An arginine on a strand of the target, a YjbQ family protein, stood out in a binding site otherwise rich in acidic loop residues. The binder was a nanobody, numbered here sequentially along its chain, as is the target. All structures and outcomes below were computed, and none came from an experiment.

Target sequence: MKLFSGTFGVRTEAHIELVNVTPDVSRLVVKSGVREGIALVYSPHTTTALIINENESRLLSDLKGAIKDLVPWNKAYEHNLIDDNAPSHVVGAFLGGSVGLPIARGKIELGTWQSIFLVELDGPRSREIEVKIVGE

Starting nanobody: QVQLVESGGGLVQAGGTLKLSCAASGSLFGLHSMAWYRQAPGKQRELVASIKTSGYTNYADSVKGRFTISKDNAENTLYLRMNSLKPEDTAVYYCKAVLDRGRTDEKYWGQGTQVTVSS

Folding the sequences together gives this model.
């Protein structure tokens, strides 16, 4: 049983942004030498999320629009008594801060249309994403 | 290190206008946002308005339509234009800056400027 930990950085450039991080995760899986196992992709940033979806530009635009509609961004929030980003935290909580992926034959086992996205909810920011890998 | 110095507070009659300034100095690399907060005697400090480097602004409901936040990037000065002032706006107003340091943030506060609105 092998354990591997790695990180990668993402510099986000917009207030709300979806960044395809599949290549970064794949690079760490290859570096781990794990052929059969599980990868956990985890963001320690509470104003981000991680999702799996299709890497298609019109869909990414639609997802960004839906994020802005799903949580009222201009509503009074109690967290905004001490900070200015309550909606970012709320959306992050709904979408989730990690994704788990199987590893088979030394690769992340993604469906044909699946990519891994870091969802920036309070950018632009420097984000550091963690990957924990366990397996054979 | 960042220093924030607020100015422009004072006594003003209800319905009046006041403009607050916050001069930022020091190393501003990684600046993510700046904001105005206020604290009235016996109350919790509350966000009044914020502006992010993306241009995104946020306002407390109690000040929407009356207050405007802006930033002069050349002078590194944050402003708050306050119109139609009410006695309820009486508070110490604080400037805040958040610098992005990757995994963590650095947060800086000014010492505050008093705004008093008389009836």
């Amino acid at each position: 049983m092998k354990l591997f930990s790695g990180t990668f950085g993402v510099r986000t450039e917009a207030h709300i942004e979806l960044v395809n991080v599949t290549p970064d995760v794949s690079r760490l899986v290859v570096k781990s030498g794990v052929r059969e196992g599980i990868a956990l992709v985890y963001s320690p940033h509470t104003t981000t999320a991680l999702i799996i979806n299709e890497n298609e530009s019109r869909l990414l635009s639609d997802l960004k629009g839906a994020i802005k509609d799903l949580v009222p961004w201009n509503k009074a929030y109690e967290h905004n008594l001490i900070d200015d980003n309550a909606p970012s935290h709320v959306v992050g909580a709904f979408l989730g801060g990690s994704v788990g992926l199987p590893i088979a034959r030394g690769k992340i086992e993604l469906g044909t249309w699946q990519s891994i996205f870091l969802v920036e909810l309070d950018g632009p920011r420097s984000r550091e994403i963690e990957v924990k890998i366990v397996g054979e | 290190q960042v220093q924030l110095v607020e100015s422009g507070g004072g006594l003003v009659q209800a319905g009046g206008t006041l403009k607050l300034s916050c001069a930022a100095s020091g190393s501003l690399f990684g600046l993510h946002s700046m904001a105005w907060y206020r604290q009235a005697p016996g109350k919790q400090r509350e966000l009044v308005a914020s502006i992010k480097t993306s241009g995104y602004t946020n306002y407390a409901d109690s000040v929407k339509g009356r207050f405007t936040i802006s930033k002069d990037n050349a002078e590194n000065t944050l402003y708050l234009r306050m119109n139609s002032l009410k006695p309820e706006d009486t508070a110490v107003y604080y400037c805040k800056a958040v610098l992005d340091r990757g995994r963590t943030d650095e947060k800086y506060w000014g010492q505050g400027t008093q705004v008093t609105v008389s009836s």

That arginine, Arg125, formed salt bridges with the binder's Asp100 and Asp105, while the binder's Lys52, Lys96 and Lys107 met the target's aspartates. Each variant was made from, and compared with, the best design so far, called the reference.

The first swap, His32Tyr, replaced a CDR1 histidine resting against the target's Asp122 and Arg125. The modelled interface deteriorated. No reliable binding pose emerged, possibly because the longer ring did not fit beside these charged residues.

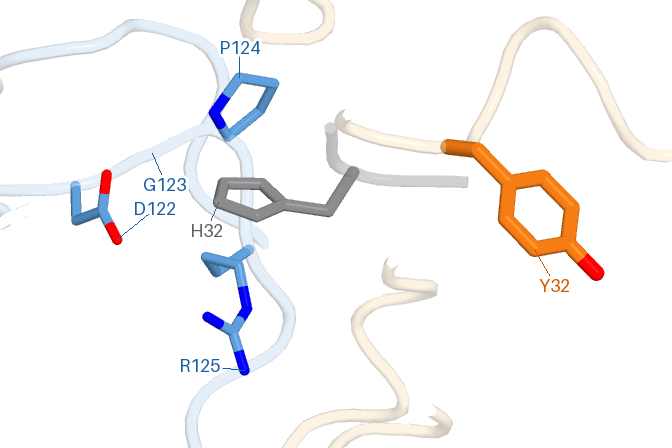
His32Tyr near the target's Asp122 and Arg125, with the old side chain gray, the new one orange and target residues blue. The close-ups each come from a single predicted structure, whose polar contacts are dashed; a bond that most other predictions lack is treated as absent in the text.

Gly102Asn added a side chain in CDR3, where glycine grazed the target's His45, Arg125 and Ser126. The calculation was indifferent, and the reference stayed. Asn102 found no lasting partner, while the binder's Arg103 traded its salt bridge to the target's Glu130 for packing against Glu128.

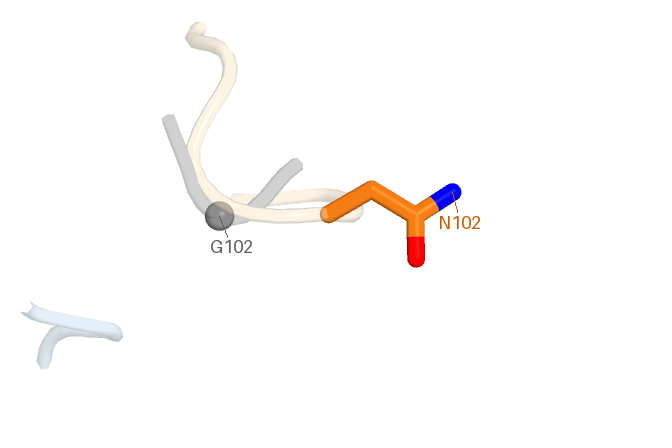
Gly102Asn, with no target residue close enough to draw.

Asp100Asn neutralized a CDR3 residue that paired with the target's Arg11 and Arg125 and hydrogen-bonded to the Ser126 backbone. This was disfavored by the calculation, and the pose became uncertain. Asparagine is nearly the same shape as aspartate, so the missing charge was the likely cause.

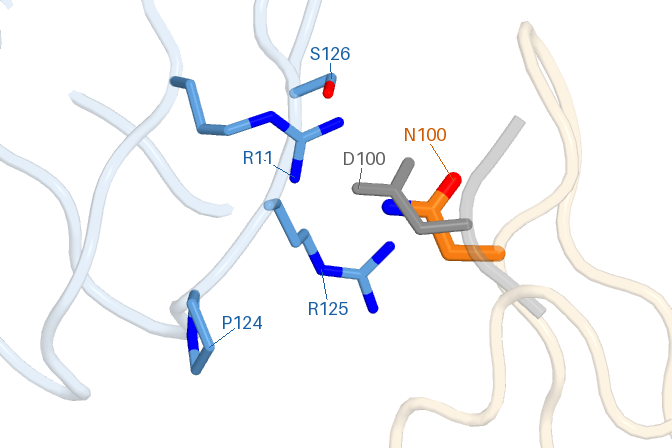
Asp100Asn with the target's Arg11, Arg125 and Ser126.

Thr104Asp placed a charge at a CDR3 position with no persistent target contact. The modelled interface was essentially unchanged, and the swap was not kept. The aspartate also went unpartnered, which probably explains its lack of effect.

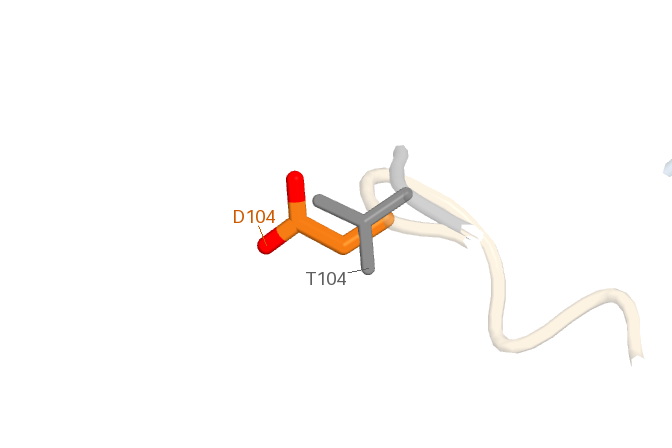
Thr104Asp, with no target residue within drawing range.

Ser54Ala/Tyr56Gly trimmed CDR2. Ser54 had brushed the target's His15, Gly123 and Pro124, while Tyr56 lay against His15 and Trp73 and hydrogen-bonded to the latter. The calculation disfavored the pair and gave no dependable pose. Losing the aromatic ring is a plausible cause, although neither swap was tested alone.

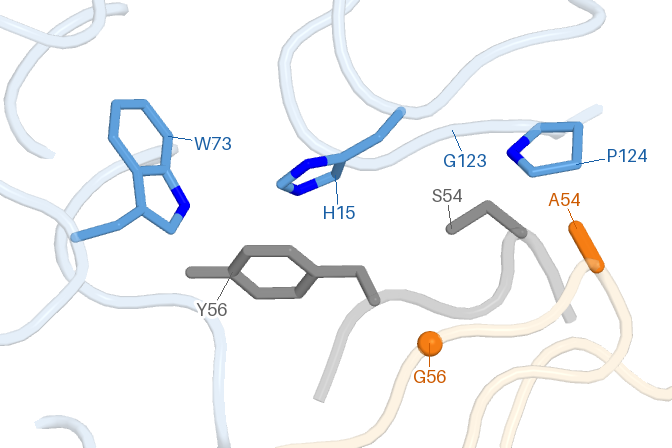
Ser54Ala/Tyr56Gly with the target's His15, Trp73, Gly123 and Pro124.

Ser54Asn/Lys96Phe changed the same lightly engaged serine, along with a CDR3 lysine salt-bridged to the target's Asp83. The modelled interface improved greatly, and this variant became the reference. Asn54 hydrogen-bonded to the target's Glu13 backbone and packed against Pro124, while Phe96 lay against Asp83.

Elsewhere, the binder's His32 gained hydrogen bonds to Asp122 and Arg125, and its Ser33 to Asp84, while its Tyr37 released Ile82 and its Ser50 stopped hydrogen-bonding to Asp84. The amide's longer reach and the ring's broad surface may both have helped, but their contributions could not be separated.

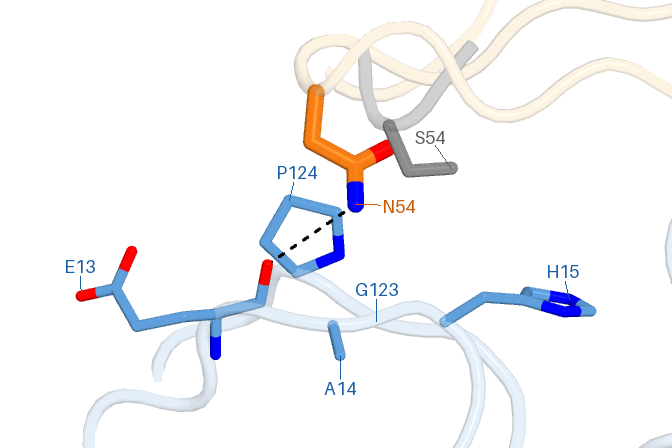
Ser54Asn with the target's Glu13, His15 and Pro124.

His32Tyr was tried on this reference, where the histidine hydrogen-bonded to the target's Asp122 and Arg125 and to the backbone of Asp122 and Pro124. It was strongly disfavored by the calculation. No credible pose remained, suggesting that tyrosine could not reproduce the bonding geometry of the compact imidazole ring.

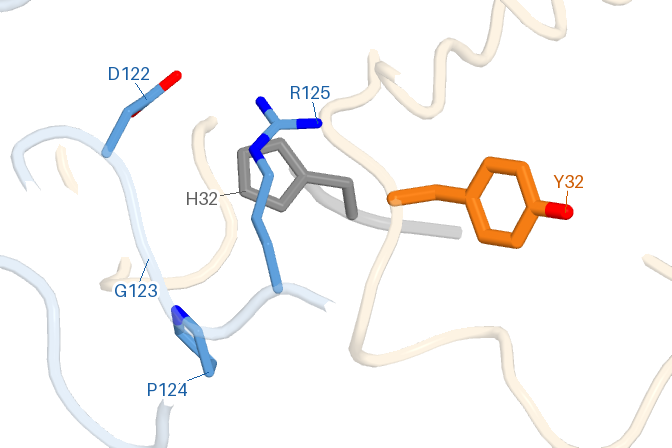
His32Tyr beside the target's Asp122 through Arg125.

Phe96Asp exchanged the ring lying on the target's Asp83 for a carboxylate. The modelled interface deteriorated sharply, leaving the binder without a clear placement. Lysine and phenylalanine had both been accommodated here, so repulsion from Asp83 was a reasonable explanation.

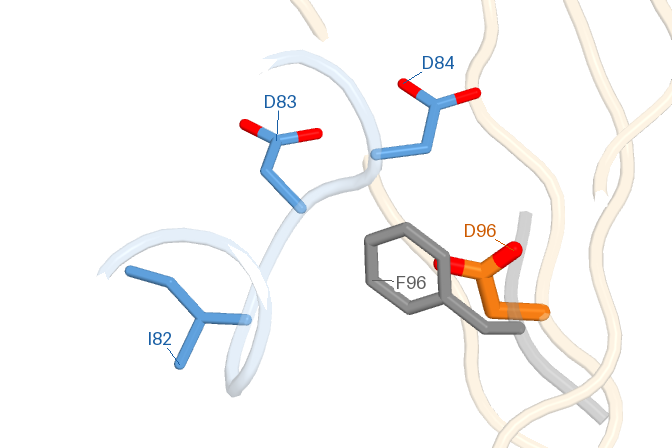
Phe96Asp with the target's Ile82, Asp83 and Asp84.

In Ser50Ala/Gly102Val, the CDR2 serine had packed against the target's Asp84, and the glycine had only skimmed His45. The calculation preferred the reference. Ala50 kept its packing, and Val102 touched the target's Ser126 and made a backbone hydrogen bond to His45. The binder's Asp100 also gained a bond to the Ser126 backbone, and its Arg103 a salt bridge to Glu128. These contacts do not explain the decline, and neither swap was isolated.

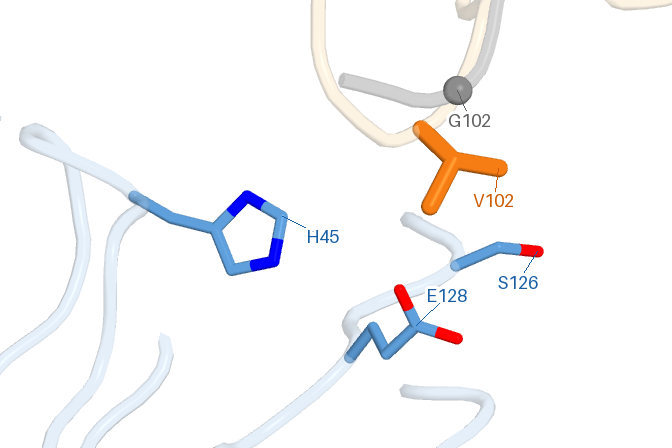
Gly102Val with the target's His45, Ser126 and Glu128.

Arg103Tyr removed a CDR3 arginine that leaned on the target's Pro44 and paired with Glu130. A large deterioration of the modelled interface followed, with no trustworthy pose. A flexible, positive side chain probably suited this acidic strand better than a rigid, neutral ring.

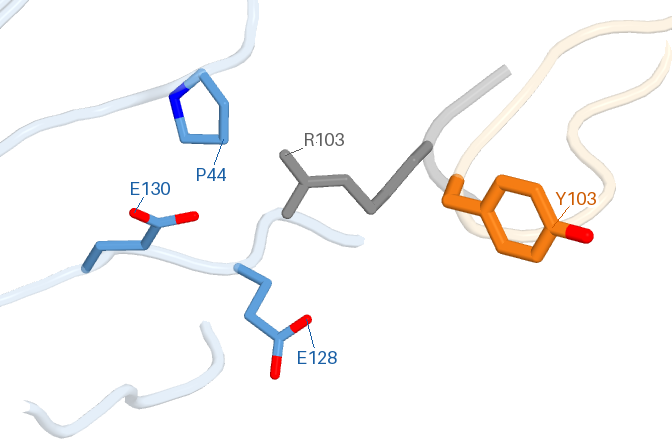
Arg103Tyr with the target's Pro44, Glu128 and Glu130.

Ala35Pro altered the end of CDR1, where alanine had no stable contact with the target. The calculation strongly disfavored it and could not place the binder with confidence. Proline restricts the backbone and lacks an amide hydrogen, so it may have disturbed the nanobody's own strand.

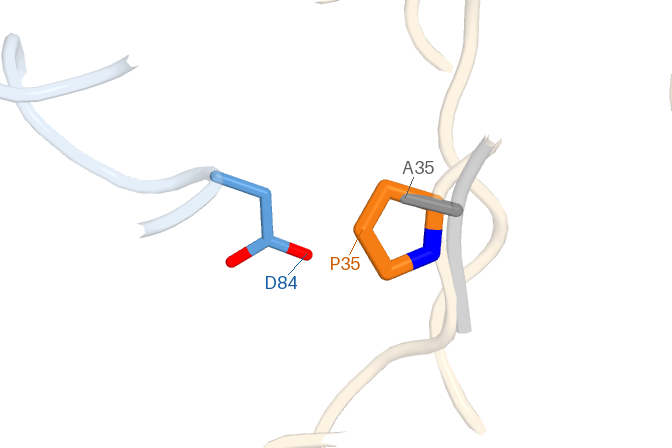
Ala35Pro near the target's Asp84.

Phe96Lys/Arg103Tyr restored the original lysine in place of the ring on the target's Asp83, and replaced the arginine facing Pro44 and Glu130. The modelled interface deteriorated severely, and no pose was convincing. Arg103Tyr had done as much alone, so this revealed little about position 96.

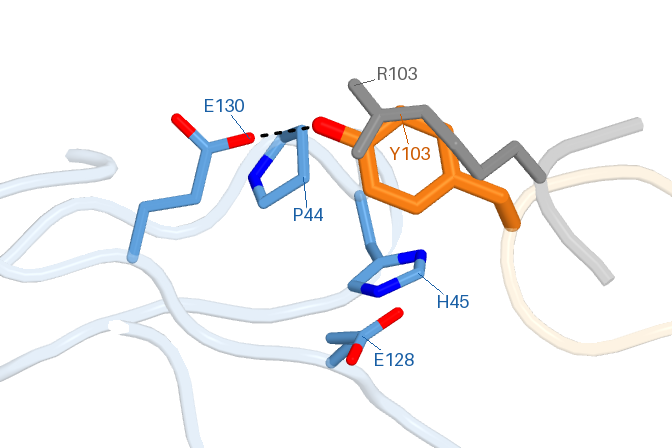
Arg103Tyr with the target's Pro44, His45, Glu128 and Glu130.

Tyr59His put a smaller ring at a CDR2 position in marginal contact with the target's Asn74. It was favored by the calculation and joined the reference. His59 was just as marginally engaged with Asn74, so the contacts leave the gain unexplained.

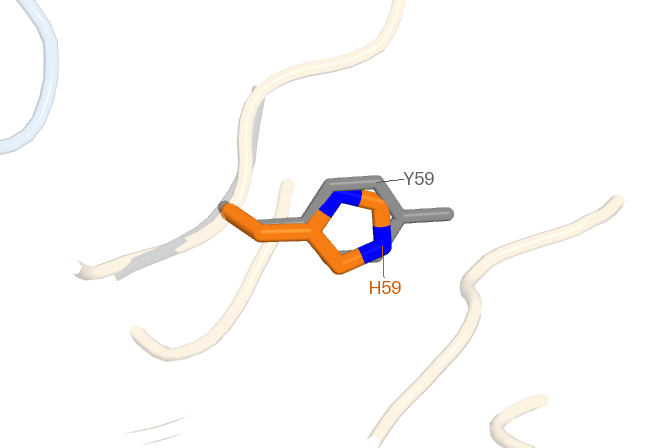
Tyr59His, with no target residue near enough to show.

Asn54Tyr replaced the amide that bonded to the target's Glu13 backbone and touched Pro124. The modelled interface deteriorated. Tyr54 bonded to the His15 backbone instead and packed against His15 and Pro124, while the binder's Arg45 and Lys107 lost hydrogen bonds to the backbone of the target's Leu81 and Ile82, respectively. The bulkier ring may have shifted the binder at the expense of those distant contacts.

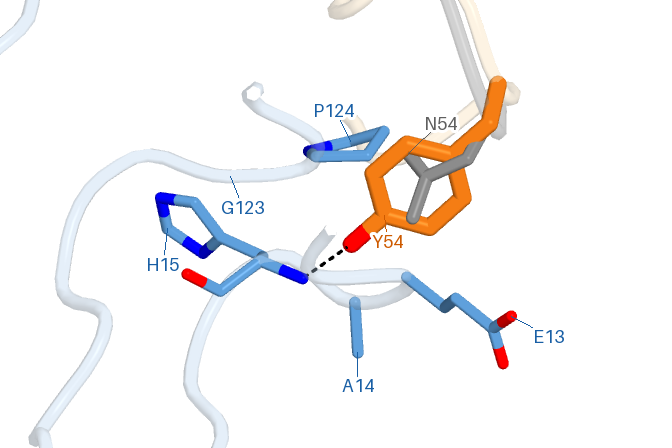
Asn54Tyr with the target's Glu13, His15 and Pro124.

His32Tyr returned, with the histidine still packed and hydrogen-bonded around the target's Asp122, Pro124 and Arg125. The calculation went heavily against it, again without a reliable pose. The same direction on different references suggested a local misfit.

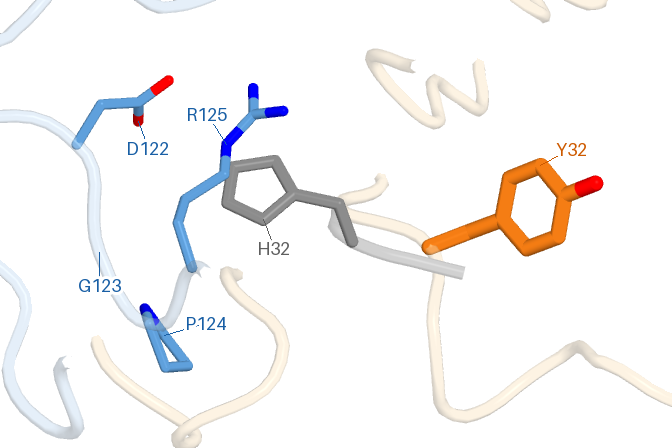
His32Tyr overlaid on the reference pose, near the target's Asp122, Pro124 and Arg125.

Lys107Thr shortened a CDR3 residue that formed a salt bridge with the target's Asp83 and a hydrogen bond with the Ile82 backbone. The modelled interface deteriorated markedly, and the pose was left in doubt. Threonine presumably lacked the reach and charge needed, especially with Lys96 no longer present to pair with Asp83.

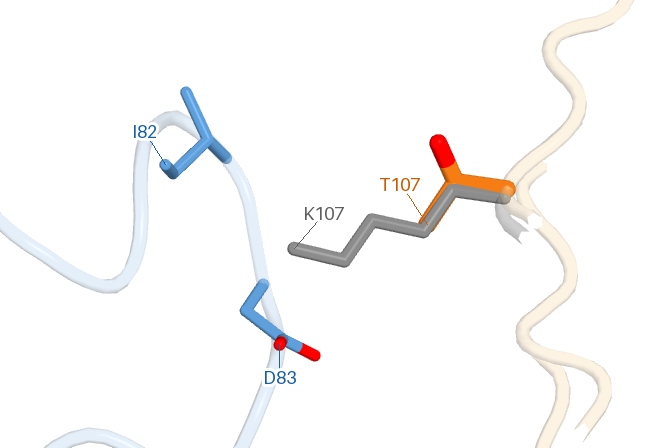
Lys107Thr with the target's Ile82 and Asp83.

Asn58Leu made a CDR2 position hydrophobic, where asparagine had hydrogen-bonded to the backbone of the target's Trp73. The calculation favored this variant, which became the reference. Leu58 packed against Trp73, the binder's His59 gained a backbone hydrogen bond to Asn74, and its Arg103 gained salt bridges to Glu128 and Glu130. Nonpolar contact with the tryptophan was probably worth more than the polar bond it replaced.

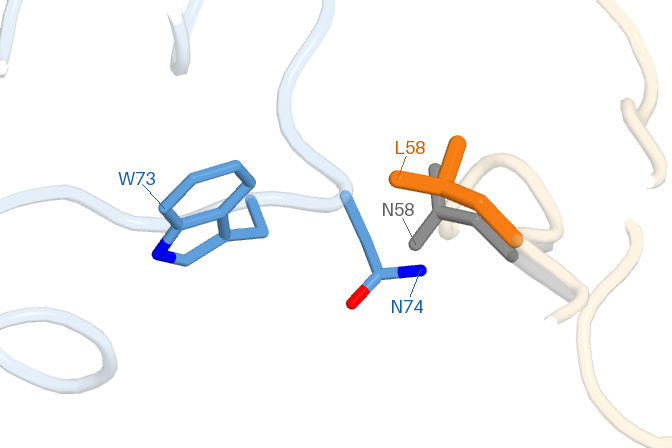
Asn58Leu with the target's Trp73 and Asn74.

Val98Tyr enlarged a CDR3 residue lying just within reach of the target's Asp83 and Arg125. This was strongly disfavored by the calculation, and no well-defined pose was found. The ring may have crowded the neighboring salt bridges.

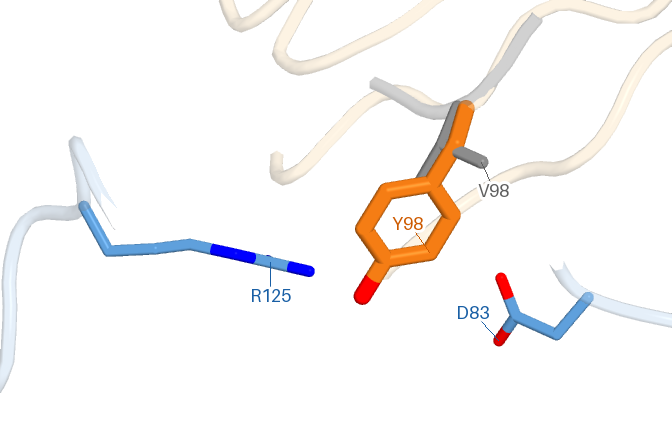
Val98Tyr with the target's Asp83 and Arg125.

The best design overall carried Ser54Asn/Asn58Leu/Tyr59His/Lys96Phe. Its interface was confidently predicted, and the calculation favored it by a wide margin over the start.

Final nanobody: QVQLVESGGGLVQAGGTLKLSCAASGSLFGLHSMAWYRQAPGKQRELVASIKTNGYTLHADSVKGRFTISKDNAENTLYLRMNSLKPEDTAVYYCFAVLDRGRTDEKYWGQGTQVTVSS

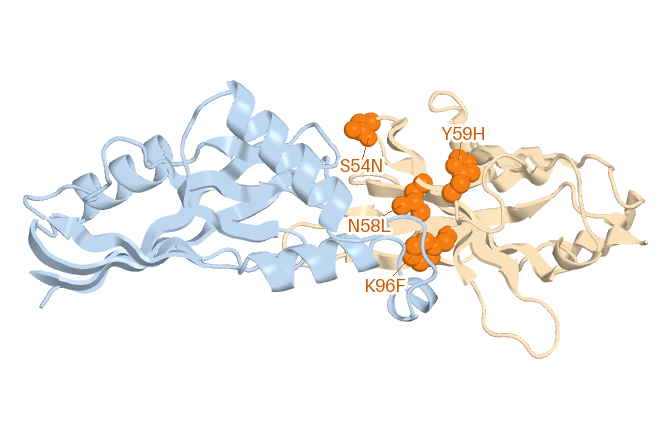
The final complex, with the target pale blue, the binder pale orange and side chains differing from the start as orange spheres.

For this target, the predictions favored a binder that matched the site's charges. The target's Arg125 was met by aspartates at binder positions 100 and 105, its Glu128 and Glu130 by Arg103, its Asp83 by Lys107, and its Asp84 and Asp122 by Lys52. Of these, positions 100, 103 and 107 were tested, and each fared worse with the neutral replacement tried. A compact histidine at binder position 32 suited the target's Asp122 and Arg125.

Around that polar core, the predictions favored leucine at binder position 58 against the target's Trp73, and asparagine at 54 near Glu13 and Pro124 together with phenylalanine at 96 against Asp83. They also favored histidine at 59, for unclear reasons, and the best design retained Tyr56 against the target's His15. They argued against tyrosine at binder positions 32, 54, 98 and 103, an acid at 96, proline at 35, and trimming 54 and 56 together.